Engineer: The target is a PTS EIIA type-2 domain-containing protein from Candidatus Wallbacteria, possibly just one domain of it.

Target sequence: MPSIAQLLNPSLVALNVRAAEKNGAISFLCDLISQNNKCDPEPLYTTIMNRESLQSTAVGHGVAIPHARCDVTDFIVAAAVSEKGMDFSSIDKQPVNLVFLIISPKNETSRYLQMLSQIAALLSSEKNRQELISAKTPEEFIEIVKRNERR

Starting minibinder: MSKEAREVVQARDYFAKLAKLLKEEPHKVTQEELFNALDTLERKLKKIVPGMSIETEEVKEEYRKKFEKIKNQ

This is the structural model for those sequences.
Amino acid sequence: MPSIAQLLNPSLVALNVRAAEKNGAISFLCDLISQNNKCDPEPLYTTIMNRESLQSTAVGHGVAIPHARCDVTDFIVAAAVSEKGMDFSSIDKQPVNLVFLIISPKNETSRYLQMLSQIAALLSSEKNRQELISAKTPEEFIEIVKRNERR
Amino acid sequence: MSKEAREVVQARDYFAKLAKLLKEEPHKVTQEELFNALDTLERKLKKIVPGMSIETEEVKEEYRKKFEKIKNQ
Repeated sequence: MPSIAQLLNPSLVALNVRAAEKNGAISFLCDLISQNNKCDPEPLYTTIMNRESLQSTAVGHGVAIPHARCDVTDFIVAAAVSEKGMDFSSIDKQPVNLVFLIISPKNETSRYLQMLSQIAALLSSEKNRQELISAKTPEEFIEIVKRNERR
Repeated sequence: MSKEAREVVQARDYFAKLAKLLKEEPHKVTQEELFNALDTLERKLKKIVPGMSIETEEVKEEYRKKFEKIKNQ
């Protein structure tokens, strides 16, 4: 199973996202994926937003994990940090500072659940969240993920 | 890692073990065992990330179809 850090690369990590709310944040991340993976961002955006409309993925503690199963051949992970925070309509009413966007192939259900579980465990730690939000470079962000995702 | 996060990892690994067995040695896994492992995983996840959803009912339906295919072979 690929690790979260192995799926990230510096072009899929954005540390100064200026989006004010979830639509802009998700659109921006889909555009990053499109540029990195040379794919059409529209199906990704539409599928993620359809999933988001059923239940917000702003899971608390300043974190959102927008996700969907799409017609793709491999897992894709992108991340965004907003120091100011973004409105994801979170249940706890906190702004979201940290977004992990996950796209899974449709035929990988067990690995999809494993990926979501791994990200949730990583992000359950306040120390991890604060280190990730404070990262100065995408490379540092990825190193923080790598160091902490198996703990 | 907190005790609660370790419990999520353990529940994840147990589910993954059952899912792998279903592919390789399907007679060693029952639908009930797999569904219980999935429910446990979701319950543990919600303790550390209360808003978390892993779409358990959709996942169960996908596996239910896999178990039906195995029975019809």

Analyst: All structures here are predicted, and each effect on binding comes from a computed interface score rather than an experiment.

Engineer: The first round combines P50V in the binder's loop with V59W in its third helix. How does that fare?

Analyst: It is a predicted loss. Originally, binder P50 grazes target V59, while the binder's own V59 rests on target T109 and L113. The variant cannot be placed reliably, so its contacts are unknown. Tryptophan may be too bulky, or the loop may need proline's rigidity. The starting sequence remains the working design.

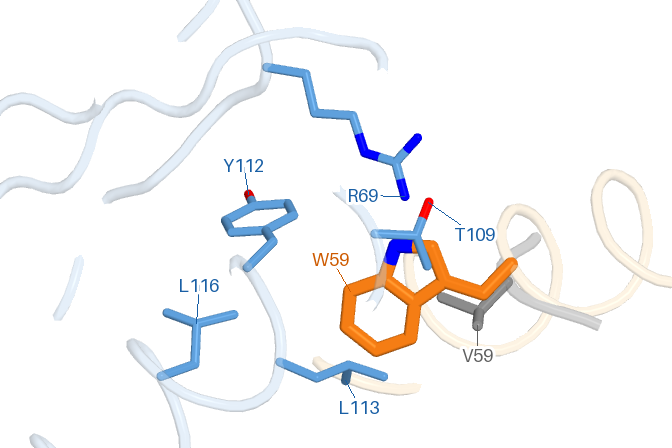
Binder V59W near target T109, Y112 and L113, with the old side chain gray, the new one orange and target residues blue. Here and below, any dashes link polar atoms that lie close in one sampled model; the text goes by what most predictions agree on, which may be fewer bonds.

Engineer: What about L45T, in the second helix?

Analyst: That is inferior by the score. Leucine lies against target S117, whereas threonine only skims S117 and A120. Binder L38 picks up target L113, but binder E55 loses its salt bridge to target R69. A short, polar side chain probably covers this stretch of the target's helix less well.

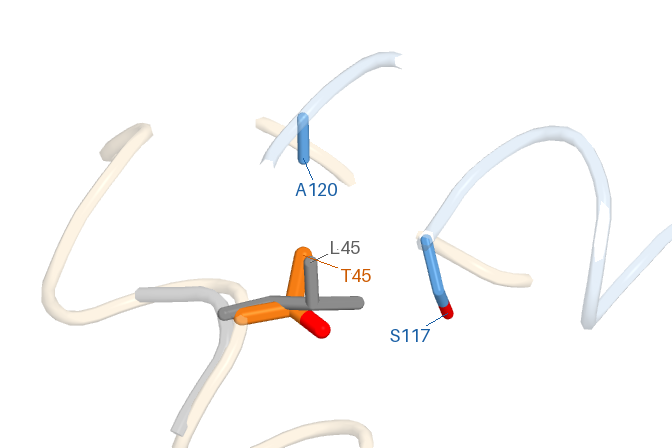
Binder L45T with target S117 and A120.

Engineer: And L41V, one turn earlier in that helix?

Analyst: A predicted loss. Leucine just reaches target S117, and valine makes no lasting contact. Elsewhere, binder V8, L38 and V49 gain contacts while binder V59 leaves target L113. Those scattered changes suggest that L41 helps position the binder's helices.

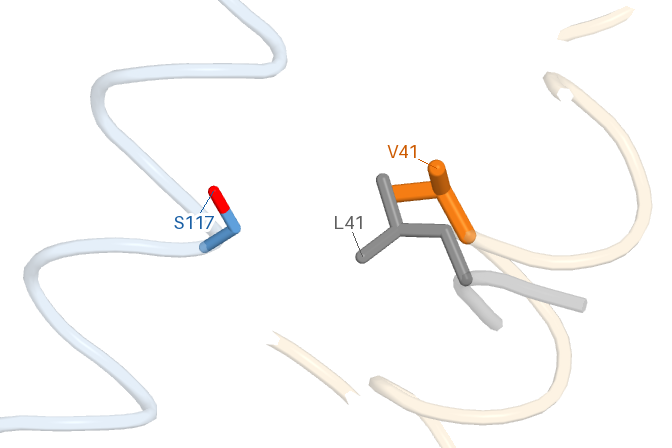
Binder L41V with target S117.

Engineer: What does A19K do in the first helix?

Analyst: It brings a large predicted loss. Alanine lightly touches target S110, and with lysine the complex has no dependable arrangement. A long, charged side chain may not fit where a methyl group does, though there are no contacts to confirm that.

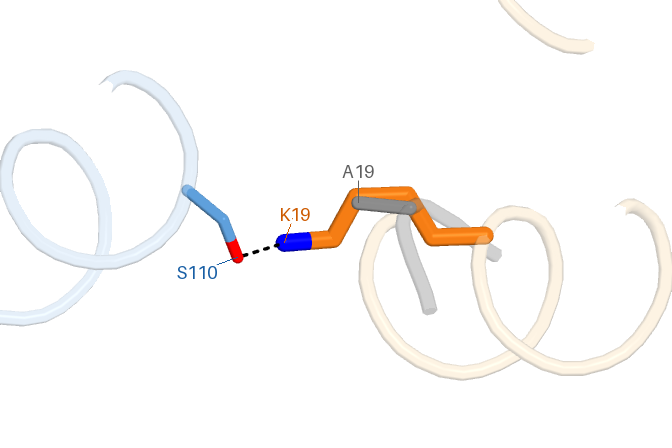
Binder A19K with target S110.

Engineer: How does P50M do in the loop?

Analyst: It is far inferior by the score, and the binder's position is again uncertain. Proline has only marginal contact with target V59, yet both variants lacking it lose a reliable placement. I infer that its ring holds the loop in a useful shape.

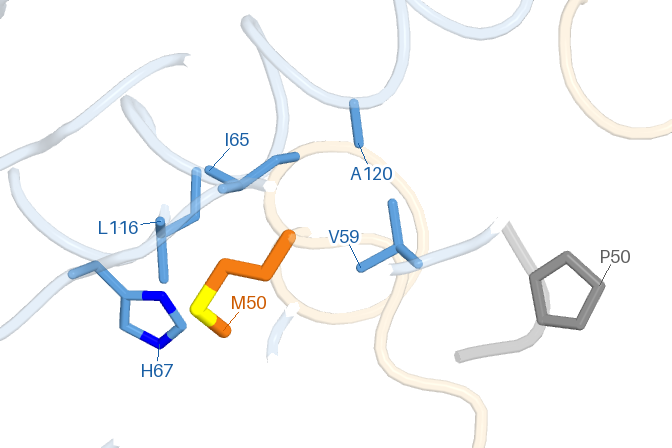
Binder P50M, laid onto the earlier design's pose, with target V59, I65 and H67.

Engineer: Further along the loop, what happens with E55K?

Analyst: The result is a predicted loss. Glutamate forms salt bridges with target R51 and R69. Lysine gives those up and puts a positive charge beside R51, so attraction likely turns into repulsion.

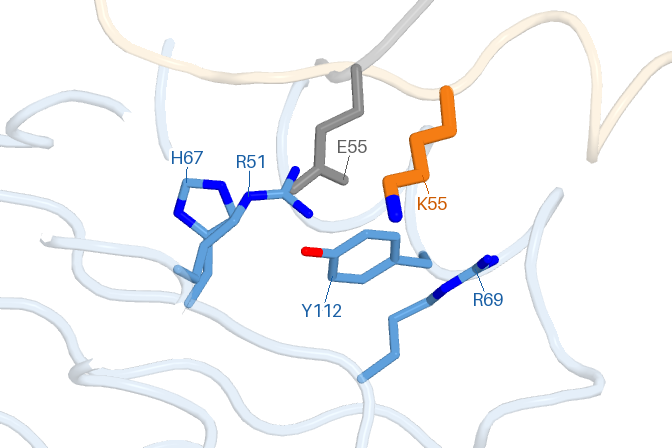
Binder E55K with target R51, H67 and R69.

Engineer: Back in the second helix, how about L45H?

Analyst: The predicted loss is large. Leucine's contact with target S117 gives way to a complex that cannot be modelled with confidence. Threonine and histidine differ in shape but are both more polar than leucine, which suggests this position needs a nonpolar side chain.

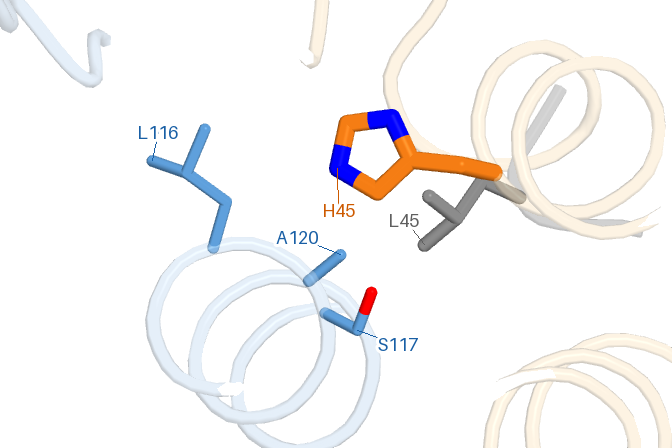
Binder L45H with target L116, S117 and A120.

Engineer: What comes of V9I, in the first helix?

Analyst: A predicted gain. Valine has no stable contact with the target, but isoleucine, one carbon larger, reaches target A121. That small nonpolar addition plausibly closes a gap between the helices. Binder E55 also trades its salt bridge with target R69 for a hydrogen bond to target H67. V9I enters the working design.

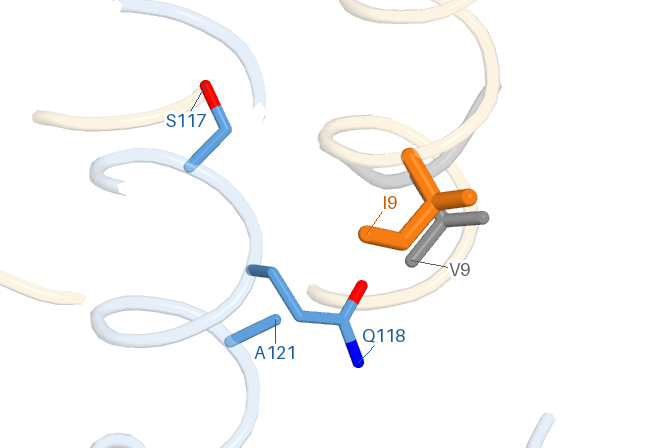
Binder V9I with target S117, Q118 and A121.

Engineer: The next round pairs I48Y, at the end of the second helix, with G51F in the loop. What is the outcome?

Analyst: The pair is far inferior by the score. Isoleucine sits against target S124, which tyrosine hardly reaches. Glycine skims target Q55, V59 and I91, while phenylalanine spreads over target V59, G60, I91 and D92. Binder I9 gains target R150, but binder M1 leaves target R151 and binder R12 loses its hydrogen bond to target Q118. Covering an acidic group with a nonpolar ring could be costly, but neither replacement can be blamed individually.

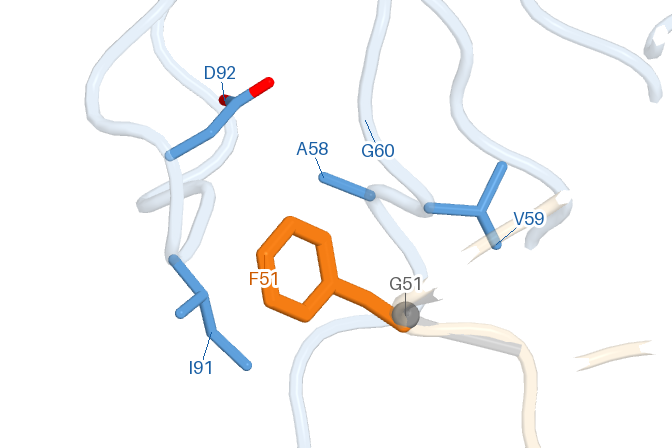
Binder G51F with target V59, G60, I91 and D92.

Engineer: How about R12K in the first helix together with G51K?

Analyst: Together they give a predicted gain. Binder K12 keeps arginine's contacts with target Q114 and S117, and lies against target Q118 instead of hydrogen bonding to it. Binder K51 leans on target V59 and forms a salt bridge with target D92, while binder V8 gains target S117. Lysine seems suited to position 51, offering a hydrocarbon stem to the valine and a positive tip to the aspartate, though the credit belongs to the pair. Both join the working design.

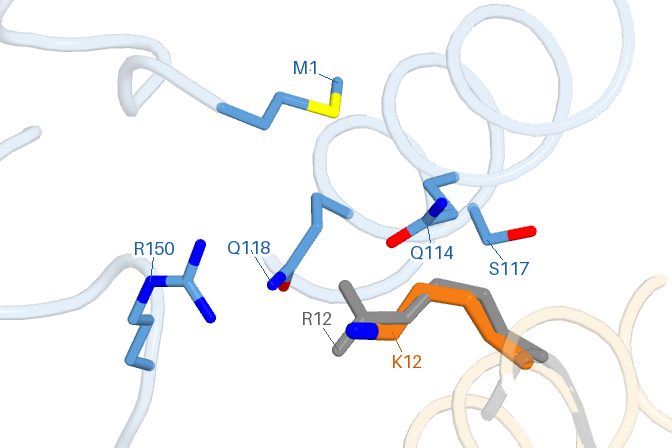
Binder R12K with target Q114, S117 and Q118.

Engineer: What follows from A16G in the first helix plus L41F in the second?

Analyst: A large predicted loss. Alanine meets target Q114, whereas glycine only brushes target S110. Phenylalanine extends to target L113 and S117, and binder K12 and K51 find new contacts too. However, binder K12, F15 and L45 lose target Q118, S110 and S117, respectively. Glycine can destabilize a helix and the ring may crowd its neighbours, so either could contribute.

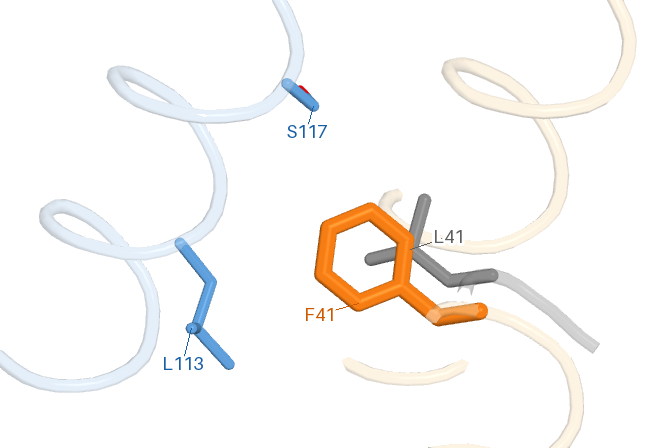
Binder L41F, from the variant that includes A16G, with target L113 and S117.

Engineer: And L41F by itself?

Analyst: It is also far inferior by the score, so this replacement is enough for such a drop. The ring again contacts target L113 and S117, where leucine only grazes S117. Meanwhile binder K12 loses target S117 and Q118, and binder F15 loses target S110. The added bulk probably displaces the first helix. Since valine also fares poorly, leucine's particular size and shape seem to matter.

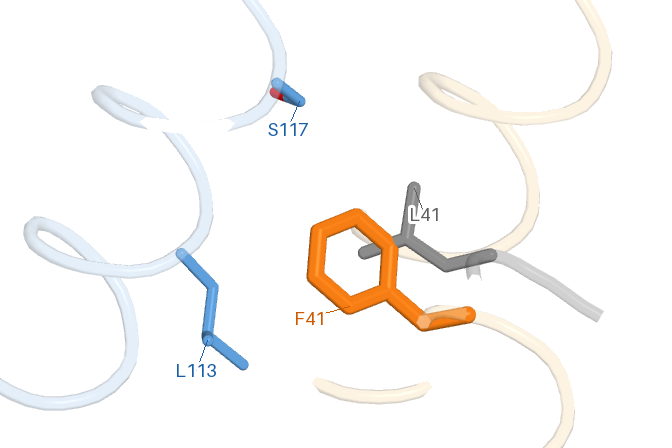
Binder L41F alone with target L113 and S117.

Engineer: What about M52F in the loop with E61R in the third helix?

Analyst: The score is essentially unchanged. Methionine contacts target I65 and L116, and phenylalanine adds target V59 and A120. Neither residue at binder position 61 steadily engages the target, although binder E58 gains a salt bridge to target R69. The nonpolar patch appears to accept a ring, but the extra contacts yield no net predicted gain. The working design stays as it is.

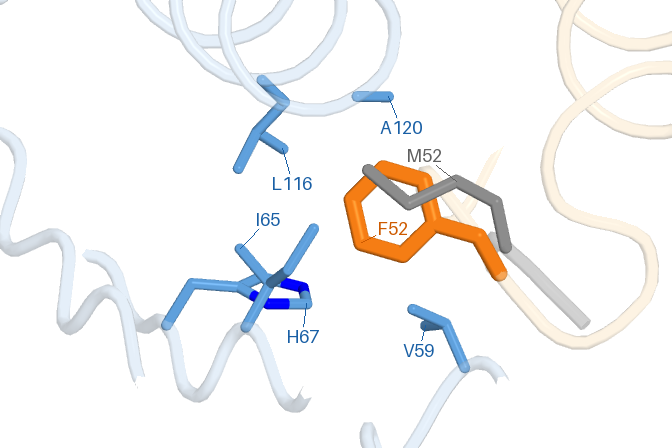
Binder M52F with target V59, I65, L116 and A120.

Engineer: How does L41T fare alongside I54W in the loop?

Analyst: That combination produces a large predicted loss. Threonine touches target L113, while position 54 moves from L113 to target L116 and A120. Binder K51 and S53 gain backbone hydrogen bonds to target Q55, and binder M52 meets target H67. But binder V49 leaves target A120, and K51 loses both target V59 and its salt bridge to target D92. Tryptophan may force the loop to rearrange, although losing L41 could also account for the result.

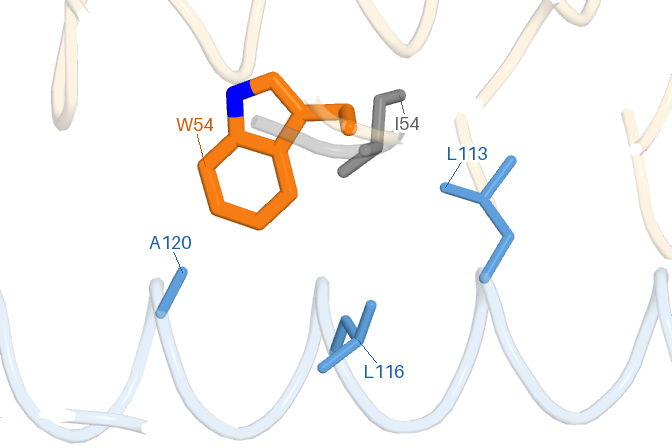
Binder I54W with target L113, L116 and A120.

Engineer: And A5Y, in the first helix, combined with E55K?

Analyst: By the score, it is far inferior. Alanine skims target A121 and S124, and tyrosine skims only S124. Lysine still lies against target R51, but a like charge replaces glutamate's salt bridge, and the hydrogen bond to target H67 disappears. Binder V8, I48 and K51 lose contacts too. E55K alone is unfavourable in an earlier background, so repulsion probably contributes, while tyrosine's share is unclear.

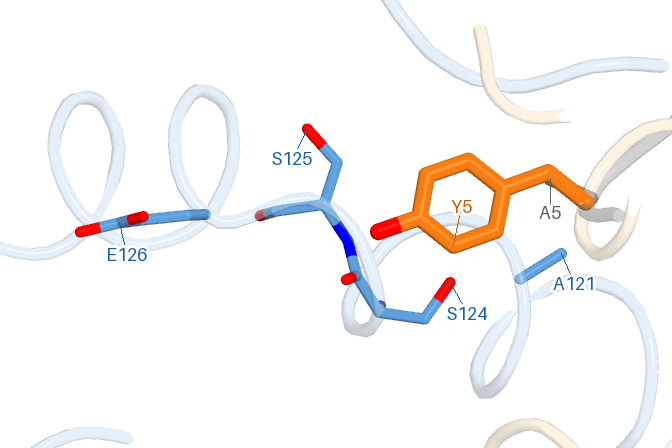
Binder A5Y with target A121 and S124.

Engineer: What does V59L do in the binder's third helix?

Analyst: It leads to a predicted loss. Valine touches target T109 and L113, but leucine keeps only L113, and binder K51 loses its salt bridge to target D92. Valine's compact shape probably fits better here, which would also be consistent with the earlier tryptophan variant.

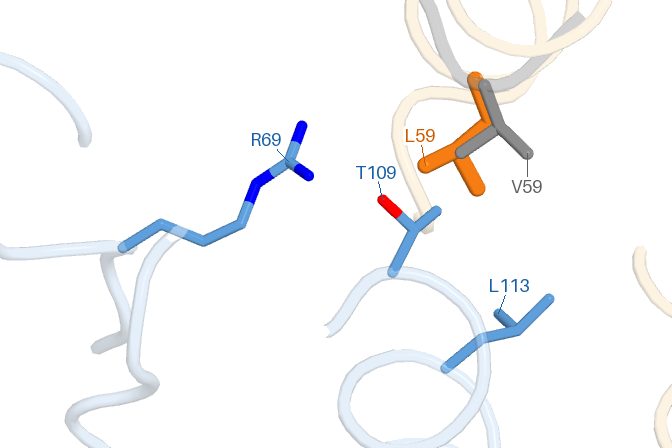
Binder V59L with target T109 and L113.

Engineer: How about I48L with S53Q in the loop?

Analyst: The two designs come out about level by the score. Leucine keeps isoleucine's contact with target S124 but drops target A120. Glutamine settles against target Q55, which serine only approaches. Binder E58 gains a salt bridge to target R69, while binder L45 and V49 lose target S117 and A120, respectively. These changes may offset one another, and neither replacement is kept.

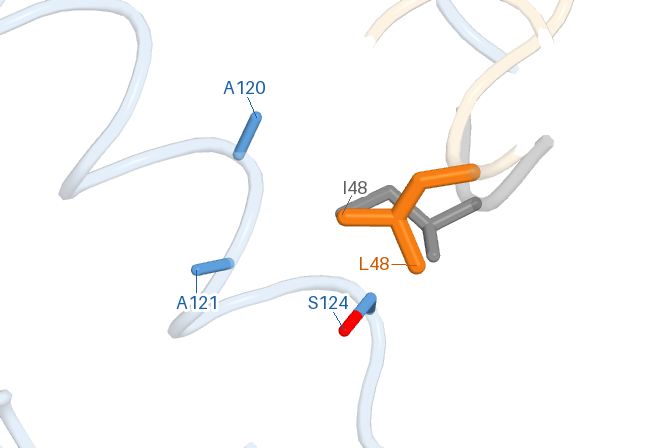
Binder I48L with target A120 and S124.

Engineer: What is the effect of V49F, at the start of the loop?

Analyst: It is superior by the score. Valine contacts target V59 and A120, and phenylalanine keeps both while reaching target H61 and L123. The ring appears to fill a largely nonpolar recess between the target's loop and helix. Binder I48 loses target A120, and binder M52 exchanges target I65 for target V59. Backbone hydrogen bonds also appear between binder K12 and target R151, and between binder K51 and target Q55. The working design takes on V49F.

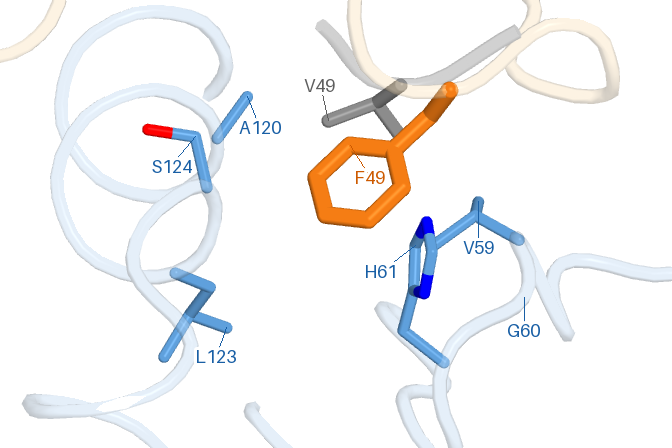
Binder V49F with target V59, H61, A120 and L123.

Engineer: What if F49V and K51G restore the starting residues at those positions?

Analyst: That gives a predicted loss. Valine no longer reaches target H61 or L123. Glycine makes a backbone hydrogen bond with target V59, but lysine's links to target Q55 and D92 are gone. Binder A5, K12 and M52 also each lose a contact. This agrees with the benefit of F49, though it does not isolate that of K51. The working design keeps both.

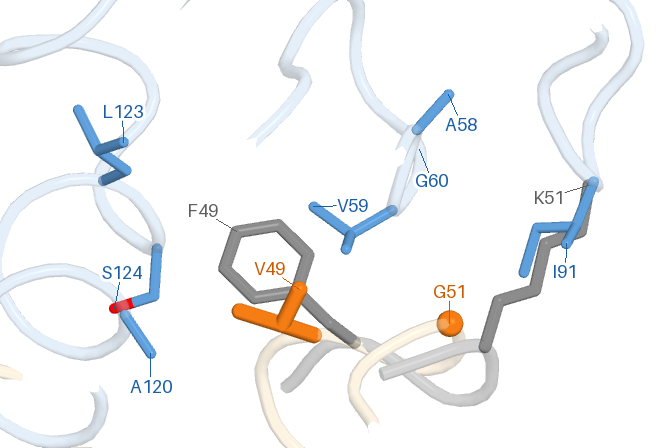
Binder F49V and K51G with target V59, I91, A120 and L123.

Engineer: Which design is best overall?

Analyst: The one carrying V9I, R12K, G51K and V49F. It shows a large predicted gain over the start, and its interface is modelled with confidence.

Final sequence: MSKEAREVIQAKDYFAKLAKLLKEEPHKVTQEELFNALDTLERKLKKIFPKMSIETEEVKEEYRKKFEKIKNQ

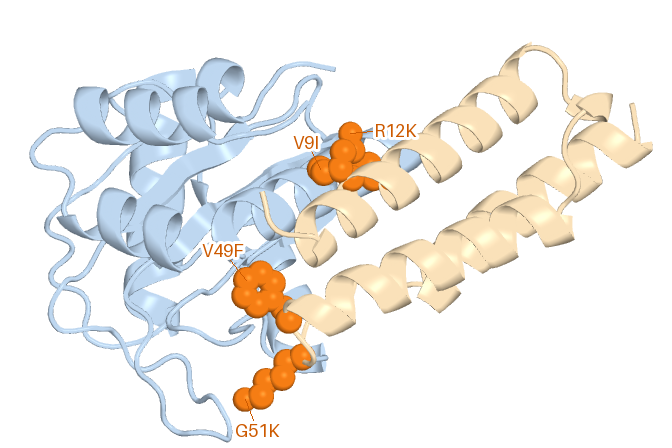
The whole final complex, with the target pale blue, the binder pale orange and side chains that differ from the start as orange spheres.

Engineer: What does this target want from a binder?

Analyst: The predictions favour close, mostly nonpolar coverage of the target's helix from T109 to S124. On the binder, that means isoleucine at 9 against target A121, leucine at 45 over target S117, and compact valine at 59 against target T109 and L113. Binder F15, A16, I48 and I54 complete that surface. Binder position 49 benefits from an aromatic ring among target V59, H61, A120 and L123, while position 52 appears to accept methionine or phenylalanine.

They also favour complementary charges around that surface. Binder E55 faces target R51, and binder E62 pairs with target R69 throughout the comparison of start and finish. Lysines at binder positions 12 and 51, favoured as a pair, lie along target Q114, S117 and Q118 and reach target D92, respectively.

On the binder, the predictions argue against lysine at 19 or 55, polar residues at 45, larger side chains at 59, and replacing P50 or L41. Those last two hardly touch the target but probably hold other residues in place. Added bulk is best reserved for sites with room for it, such as position 49, because a new contact can come at the cost of established ones.